A tyrosine sits on a loop just ahead of the paired cysteines of the target, a TlpA family protein disulfide reductase from Mucilaginibacter segetis. A 113-residue nanobody was modelled against the surface around it. Nobody measured binding here: every structure and outcome is a computed prediction.

Target: MLKGRNIKTDYSKNQYTLINFWASYCVPCRQENADLRQLYDKYKNKGFNIVSISIDENKDYWRQASRQDSIPWLNIAELTEQQGSKNIKNFAVKIIPSNYLIDSKGRIIAKDVSFTDLKKQVSENIE

Starting nanobody, numbered sequentially: QVQLQESGGGLVQPGGSLRLSCAASGTTRRIYGMGWYRQAPGKERELVASILSGYPLEYAESVEGRFTISRDNVKNTLYLQMNSLKPEDTAMYYCRDKFRLSWGQGTQVTVSS

The predicted pose of the binder on its target:
């Protein structure tokens, strides 16, 4: 069972939590943020949560990209290179974009889920 | 898996020049971010220069004006042109793919008379 102790979120408050690894310079990550925003807006109070973890080392680039993409969910950055990142190590991240879908007990139930599959999972199983 | 191979290091006198290369192999996918880092004995690894998609070139203050980062998109090779080298530039230099989160094995640069 994976435990994200350095992530300030309580998995038990949501049926699903998506952990999303991204960076300001990652074009496919930026494109996914808009899709995730629509899904989050619809389900954020119905048991779906998103936590984004940026691998950016430049705080200004992370902040500017976050504002441009209008990210409304918990969005954190360690602002260190991969060797010092606890979240990259804990989740064994090898490439971005990467994601993990986590259930209310903190268990990883899907890895690198497509937006289409995520939307289906959330819409069909919440409520 | 992307493999990164640095080359071009060596022993050089103060004021000299070296050109480091970092060849990326194992993929033809786009590279959105690359950087050069260095680690001197007894010090932590630090960023020297980076190319990030959509952002200006970045240089450490200690090397600005003396080092130039560049990339050959045809060869998928990252370069670091180092001019006016000083003894404090002595370090192991590493290339990094900041999209696939991988490191090269490093090339040693020693600036000494």

That tyrosine, target Y25, touched binder Y32 in CDR1, L52 and Y55 in CDR2, and K98 in CDR3. Binder residues 99 to 101 lay along the target stretch from V93 to P97. This design was the first reference, the best design so far, from which each mutant was made.

My read on L52I/K98G/F99W was a large loss in predicted affinity. In the reference, binder L52 lay against target Y25 and Y61, K98 formed a salt bridge with target E57, and F99 contacted target C26, P28 and I95 to P97. Glycine cannot make that bridge, but the mutant could not be placed reliably, so the cause remained uncertain.

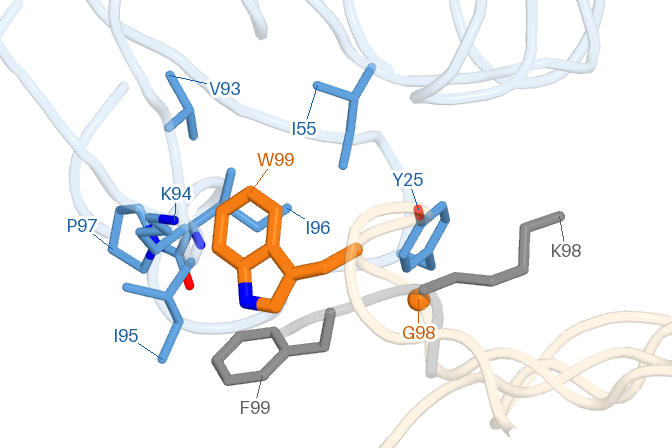
F99W and K98G overlaid on the reference pose near target Y25 and I96, with old side chains gray, new ones orange and target residues blue. Each close-up shows one of several predicted models, with close polar atoms joined by dashes; the description keeps to bonds found in a majority of the models.

Set against the reference, L52Y/S53N/F99Y was far inferior in predicted binding. Binder S53 had only grazed target Y25 and V27, while L52 and F99 made nonpolar contacts. All three side chains grew and may have crowded the site, though no dependable complex emerged to show it.

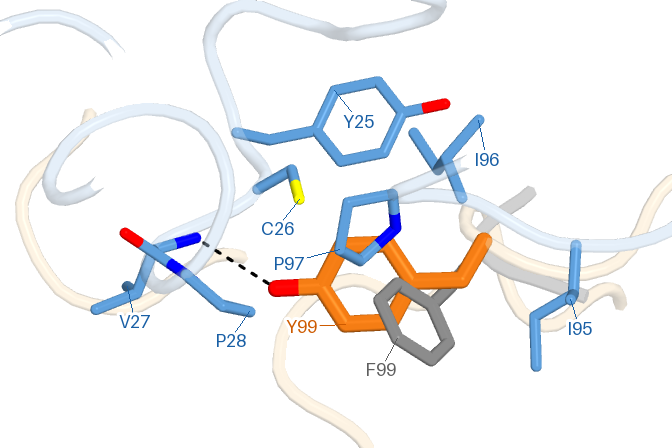
F99Y beside target C26, P28 and I96.

The binder bearing S53G/R96L/L101R was predicted to stick much worse than the reference, and its position was unresolved. Leucine could not reproduce an arginine's hydrogen bonding to target Q82, and L101R put a charge where leucine had met target V93 and K94. Either might have hurt.

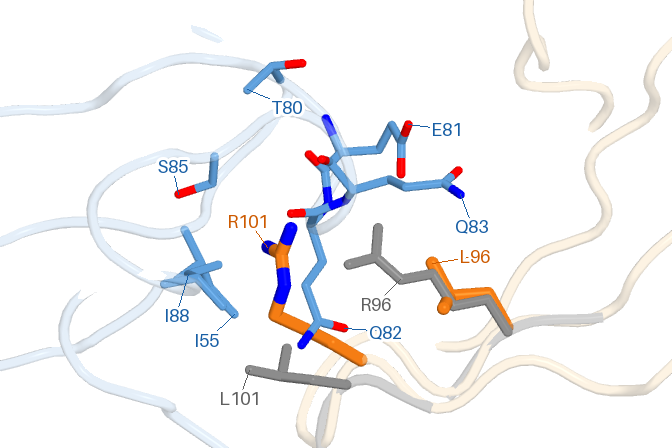
L101R and R96L overlaid on the reference pose near target Q82 and I88.

I read F99T as a large gain in predicted affinity. Threonine gave up the ring's contacts with target C26, P28, I95 and P97, touched target Y25, and kept both packing and a backbone-to-backbone hydrogen bond with target I96. Binder R96 lost its hydrogen bond to target Q82. A compact, beta-branched residue favors an extended backbone, which may have suited the pairing with I96. This mutant became the reference.

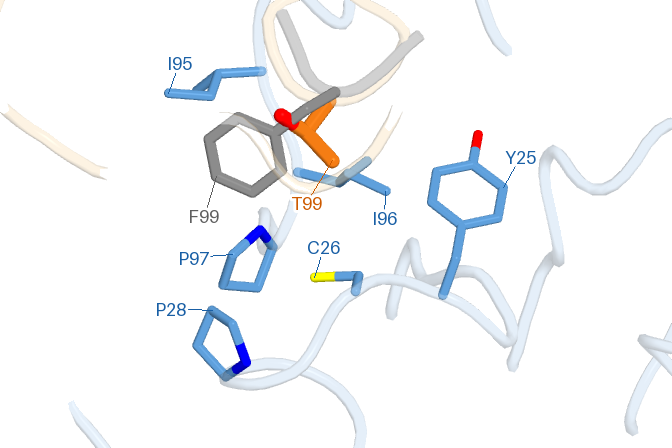
F99T among target Y25, P28 and I96.

Compared with that reference, Y32R/G33H/Y55R showed far weaker modelled binding and no trustworthy placement. Binder Y32 had covered target Y25 through P28, and Y55 had rested on target S24, Y25 and Y61. Two charges replaced those rings, while histidine added bulk where G33 had skimmed target Y25, all plausible ways to disturb the packing.

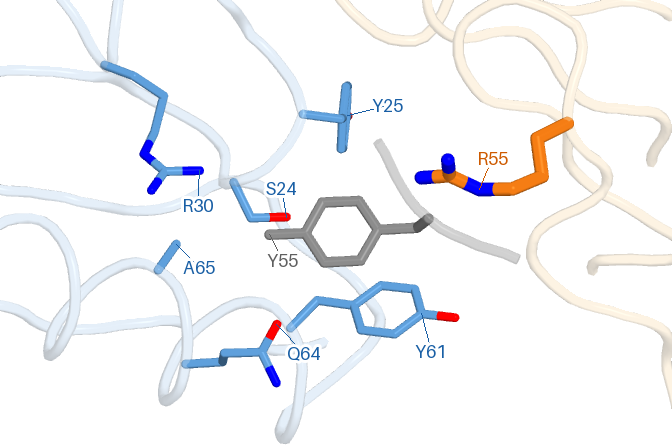
Y55R overlaid on the reference pose near target S24, Y25 and Y61.

With L52V/K98G/R100H, the binder was expected to hold on much less well. The edits shortened the leucine facing target Y25 and Y61, removed the charge paired with target E57, and replaced the arginine lying on target I95. With no reliable structure, their effects could not be separated.

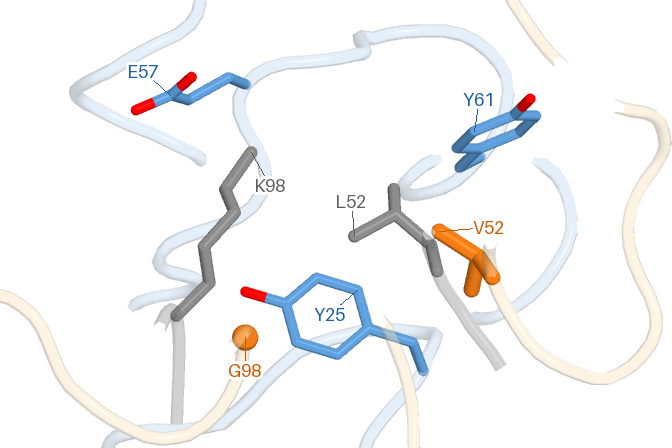
K98G and L52V with target Y25, E57 and Y61.

My read on T99W was a steep drop in predicted affinity. Tryptophan kept the backbone bond to target I96 but left target Y25, recovering the contacts phenylalanine had made with target C26, P28, I95 and P97. Both aromatics thus touched more residues than threonine and fared far worse, suggesting that a large ring fitted here only at a cost.

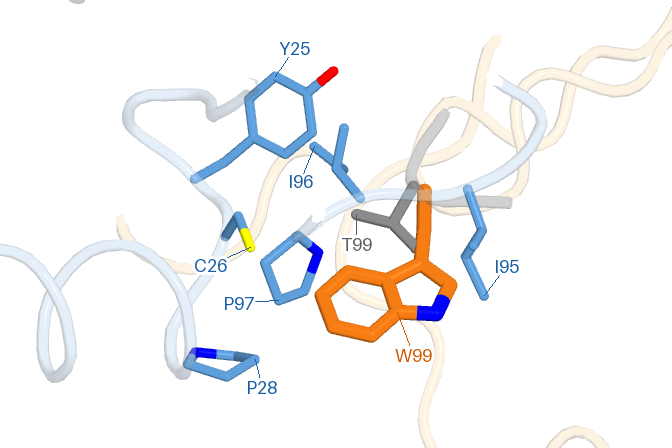
T99W beside target C26, P28, I95 and I96.

Against the reference, S53M/T99Y/L101F came out far inferior in computed binding. It enlarged binder S53 near target Y25 and put a ring where L101 had nestled against target I88, V93 and K94. Another aromatic at 99 was a reasonable suspect, but the edits came together and the new contacts were uncertain.

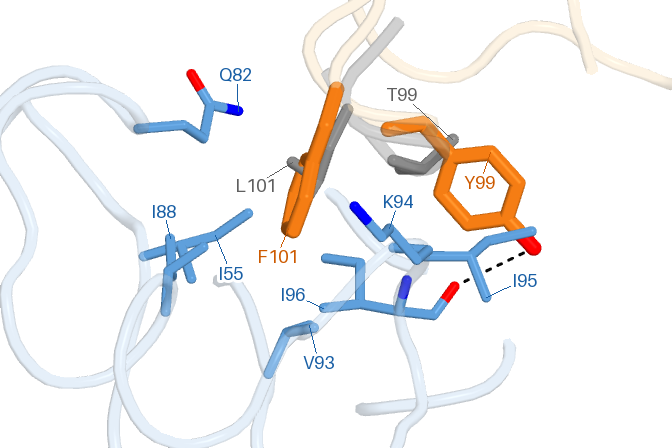
L101F and T99Y near target I88, V93 and I96.

The binder carrying Y32W/L52P/K98F was predicted to stick far worse and found no convincing position. Phenylalanine could not pair with target E57 as lysine had, proline may have distorted CDR2 beside target Y25 and Y61, and tryptophan needed more room near target V27 and P28.

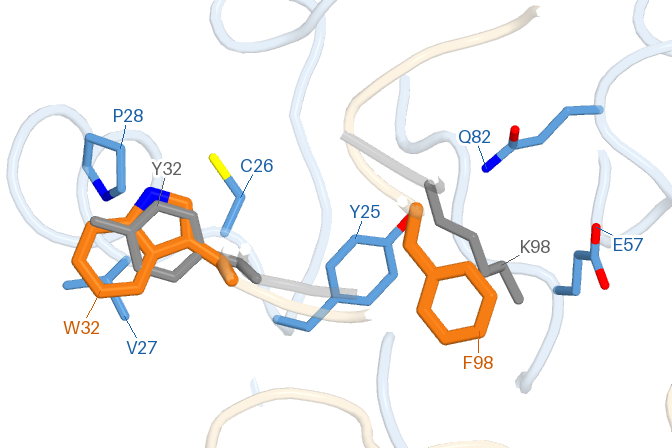
Y32W and K98F with target Y25, V27, P28 and E57.

I read R30G/Y55I/L57P as a gain in predicted affinity. Binder I55 kept contact with target Y61 but lost target S24 and Y25, while positions 30 and 57 had no steady contact before or after. Elsewhere, binder S53 settled against target Y25, R96 regained its bond to target Q82, E58 switched its hydrogen bond from target N58 to Y61, and Y37 let go of target E57. Glycine and proline may have reshaped the loops, though no single edit could be credited. All three were carried forward.

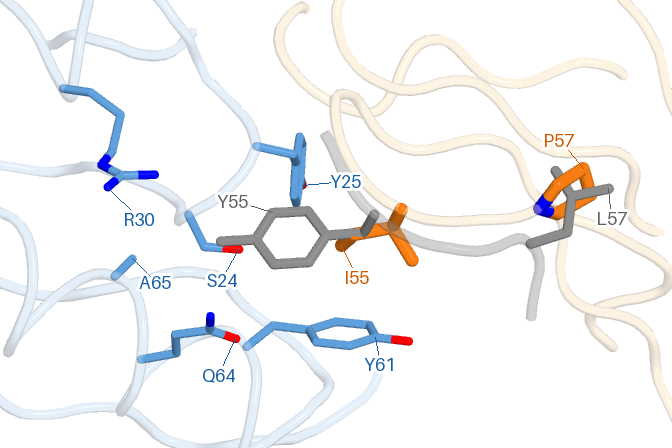
Y55I and L57P near target S24, Y25 and Y61.

Set against the new reference, Y32R/R100Y/L101I was much poorer in predicted binding. Arginine brought a charge to the nonpolar target V27 and P28, where tyrosine had lain. The other edits reshaped side chains that had met target I95 and I88, V93 and K94. No credible complex showed which mattered.

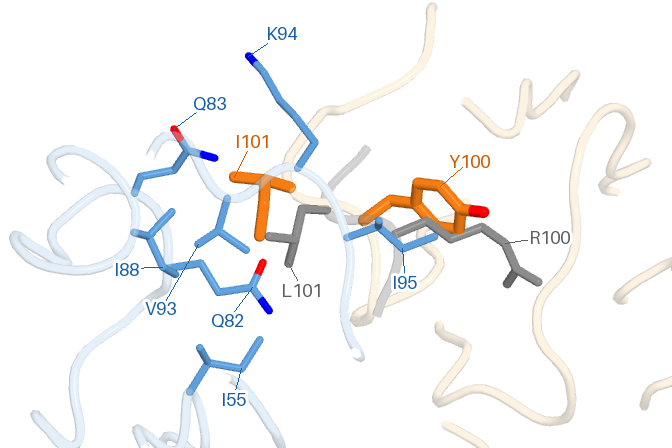
L101I and R100Y beside target I88, V93, K94 and I95.

The binder bearing R96Y/K98R/R100G was modelled to stick worse than the reference. Y96 still hydrogen-bonded to target Q82, and R98 kept the salt bridge to target E57 but lost the backbone bond to target Y25. G100 only brushed target I95, where arginine had packed. Binder W103 gained contact with target Q83, while E58 stopped packing against target Y61. Preserving the charge at 98 was not enough in this combination.

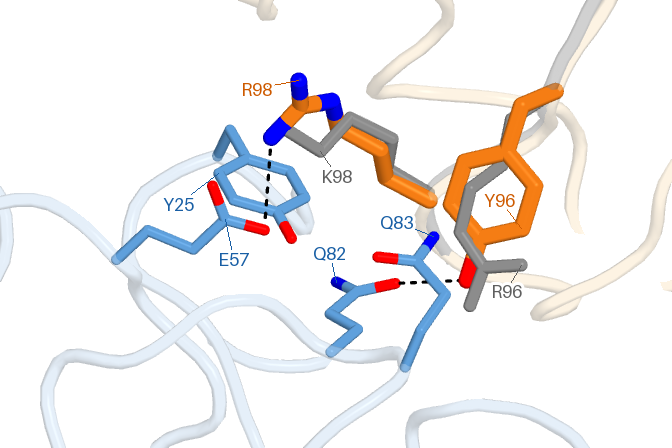
K98R and R96Y with target Y25, E57 and Q82.

My read on L52A/R100K/L101P was a large loss in expected affinity. Alanine offered less surface to target Y25 and Y61, lysine altered the side chain on target I95, and proline constrained the backbone where leucine had reached target I88 and V93. These were only possible causes, since the mutant could not be placed with confidence.

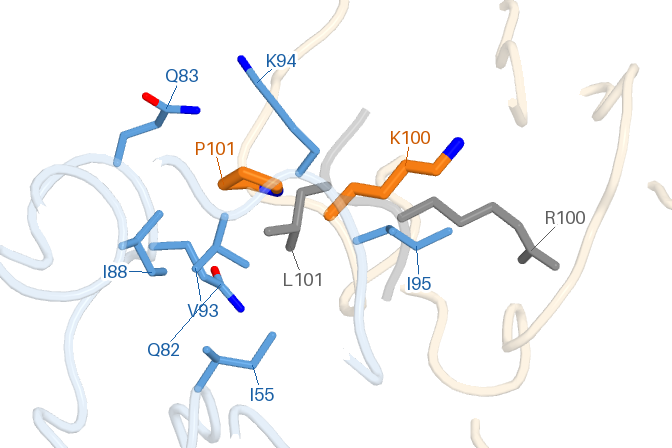
L101P and R100K near target I88, V93 and I95.

The T99V mutant was about indistinguishable from the reference in predicted binding. Valine matched threonine's contacts, by then target Y25, C26 and I96, including the backbone bond. Since swapping a hydroxyl for a methyl changed little, the small branched shape probably mattered more than polarity. T99 stayed.

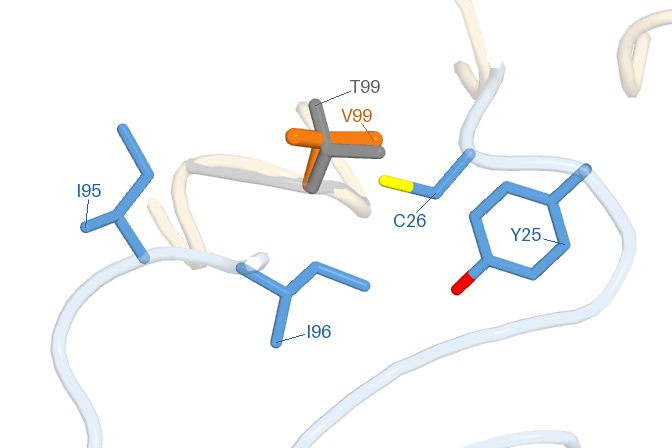
T99V among target Y25, C26, I95 and I96.

With Y32S/I55L/L101K, the binder was predicted to grip far less well, and no clear binding geometry emerged. Serine removed the ring over target V27 and P28, and lysine brought a charge toward target I88 and V93. I55L, facing target Y61, looked milder but was not tested alone.

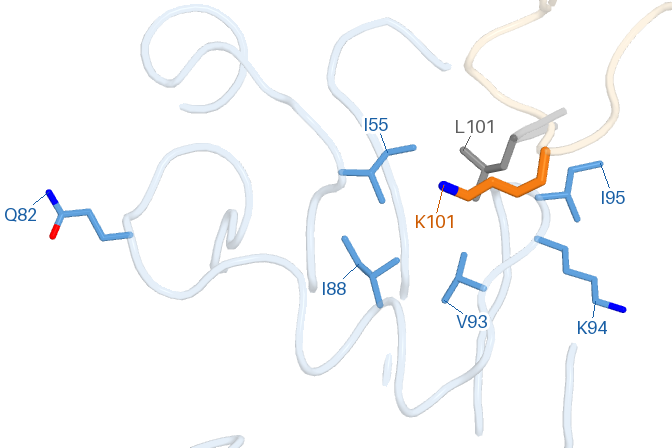
L101K beside target I88, V93 and K94.

I read R29Y/Y32F/I55Y as a gain in predicted affinity. Binder F32 still covered target V27 and P28, so that contact needed no hydroxyl. The restored Y55 again reached target S24 and Y25 as well as Y61, while S53 lost its packing on target Y25 and Y29 made no lasting contact. Broader aromatic packing may have helped, though no edit was isolated. This mutant became the reference.

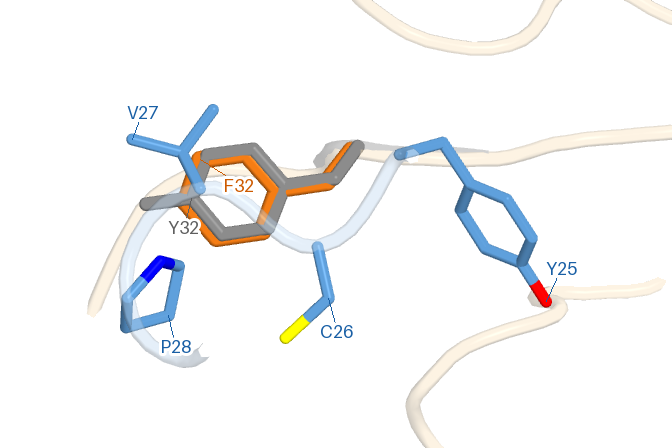
Y32F against target Y25, C26, V27 and P28.

That design was the best overall, carrying R29Y/R30G/Y32F/L57P/F99T, and was predicted to bind far better than the start.

Final nanobody: QVQLQESGGGLVQPGGSLRLSCAASGTTYGIFGMGWYRQAPGKERELVASILSGYPPEYAESVEGRFTISRDNVKNTLYLQMNSLKPEDTAMYYCRDKTRLSWGQGTQVTVSS

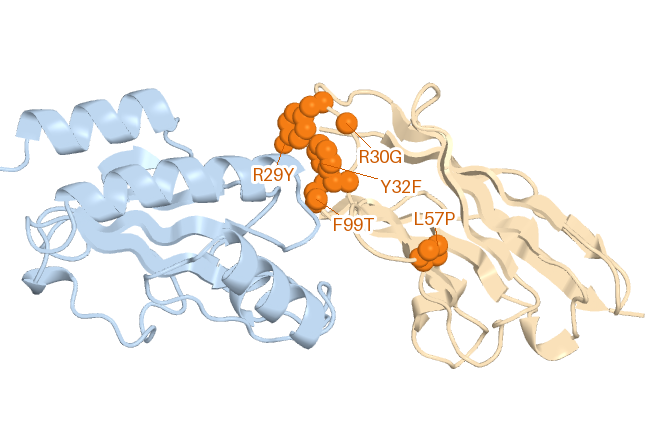
The final complex, with the target pale blue, the binder pale orange and side chains that differ from the start as orange spheres.

For this target, the predictions most clearly favored a small, beta-branched residue at binder position 99, threonine or valine, with its backbone paired to target I96. Phenylalanine and tryptophan were strongly disfavored there.

The remaining preferences rested on combined edits and were less certain. They favored an aromatic ring at 32 over target V27 and P28, leucine at 52 and tyrosine at 55 against target Y25 and Y61 (isoleucine was tolerated at 55), and leucine at 101 against target I88 and V93. Around this packing, the best design kept binder K98 paired with target E57, R96 bonded to target Q82, E58 bonded to target Y61 and R100 lying on target I95. The predictions argued against combinations that put charge at 32 or 101, replaced L52, or gave up K98.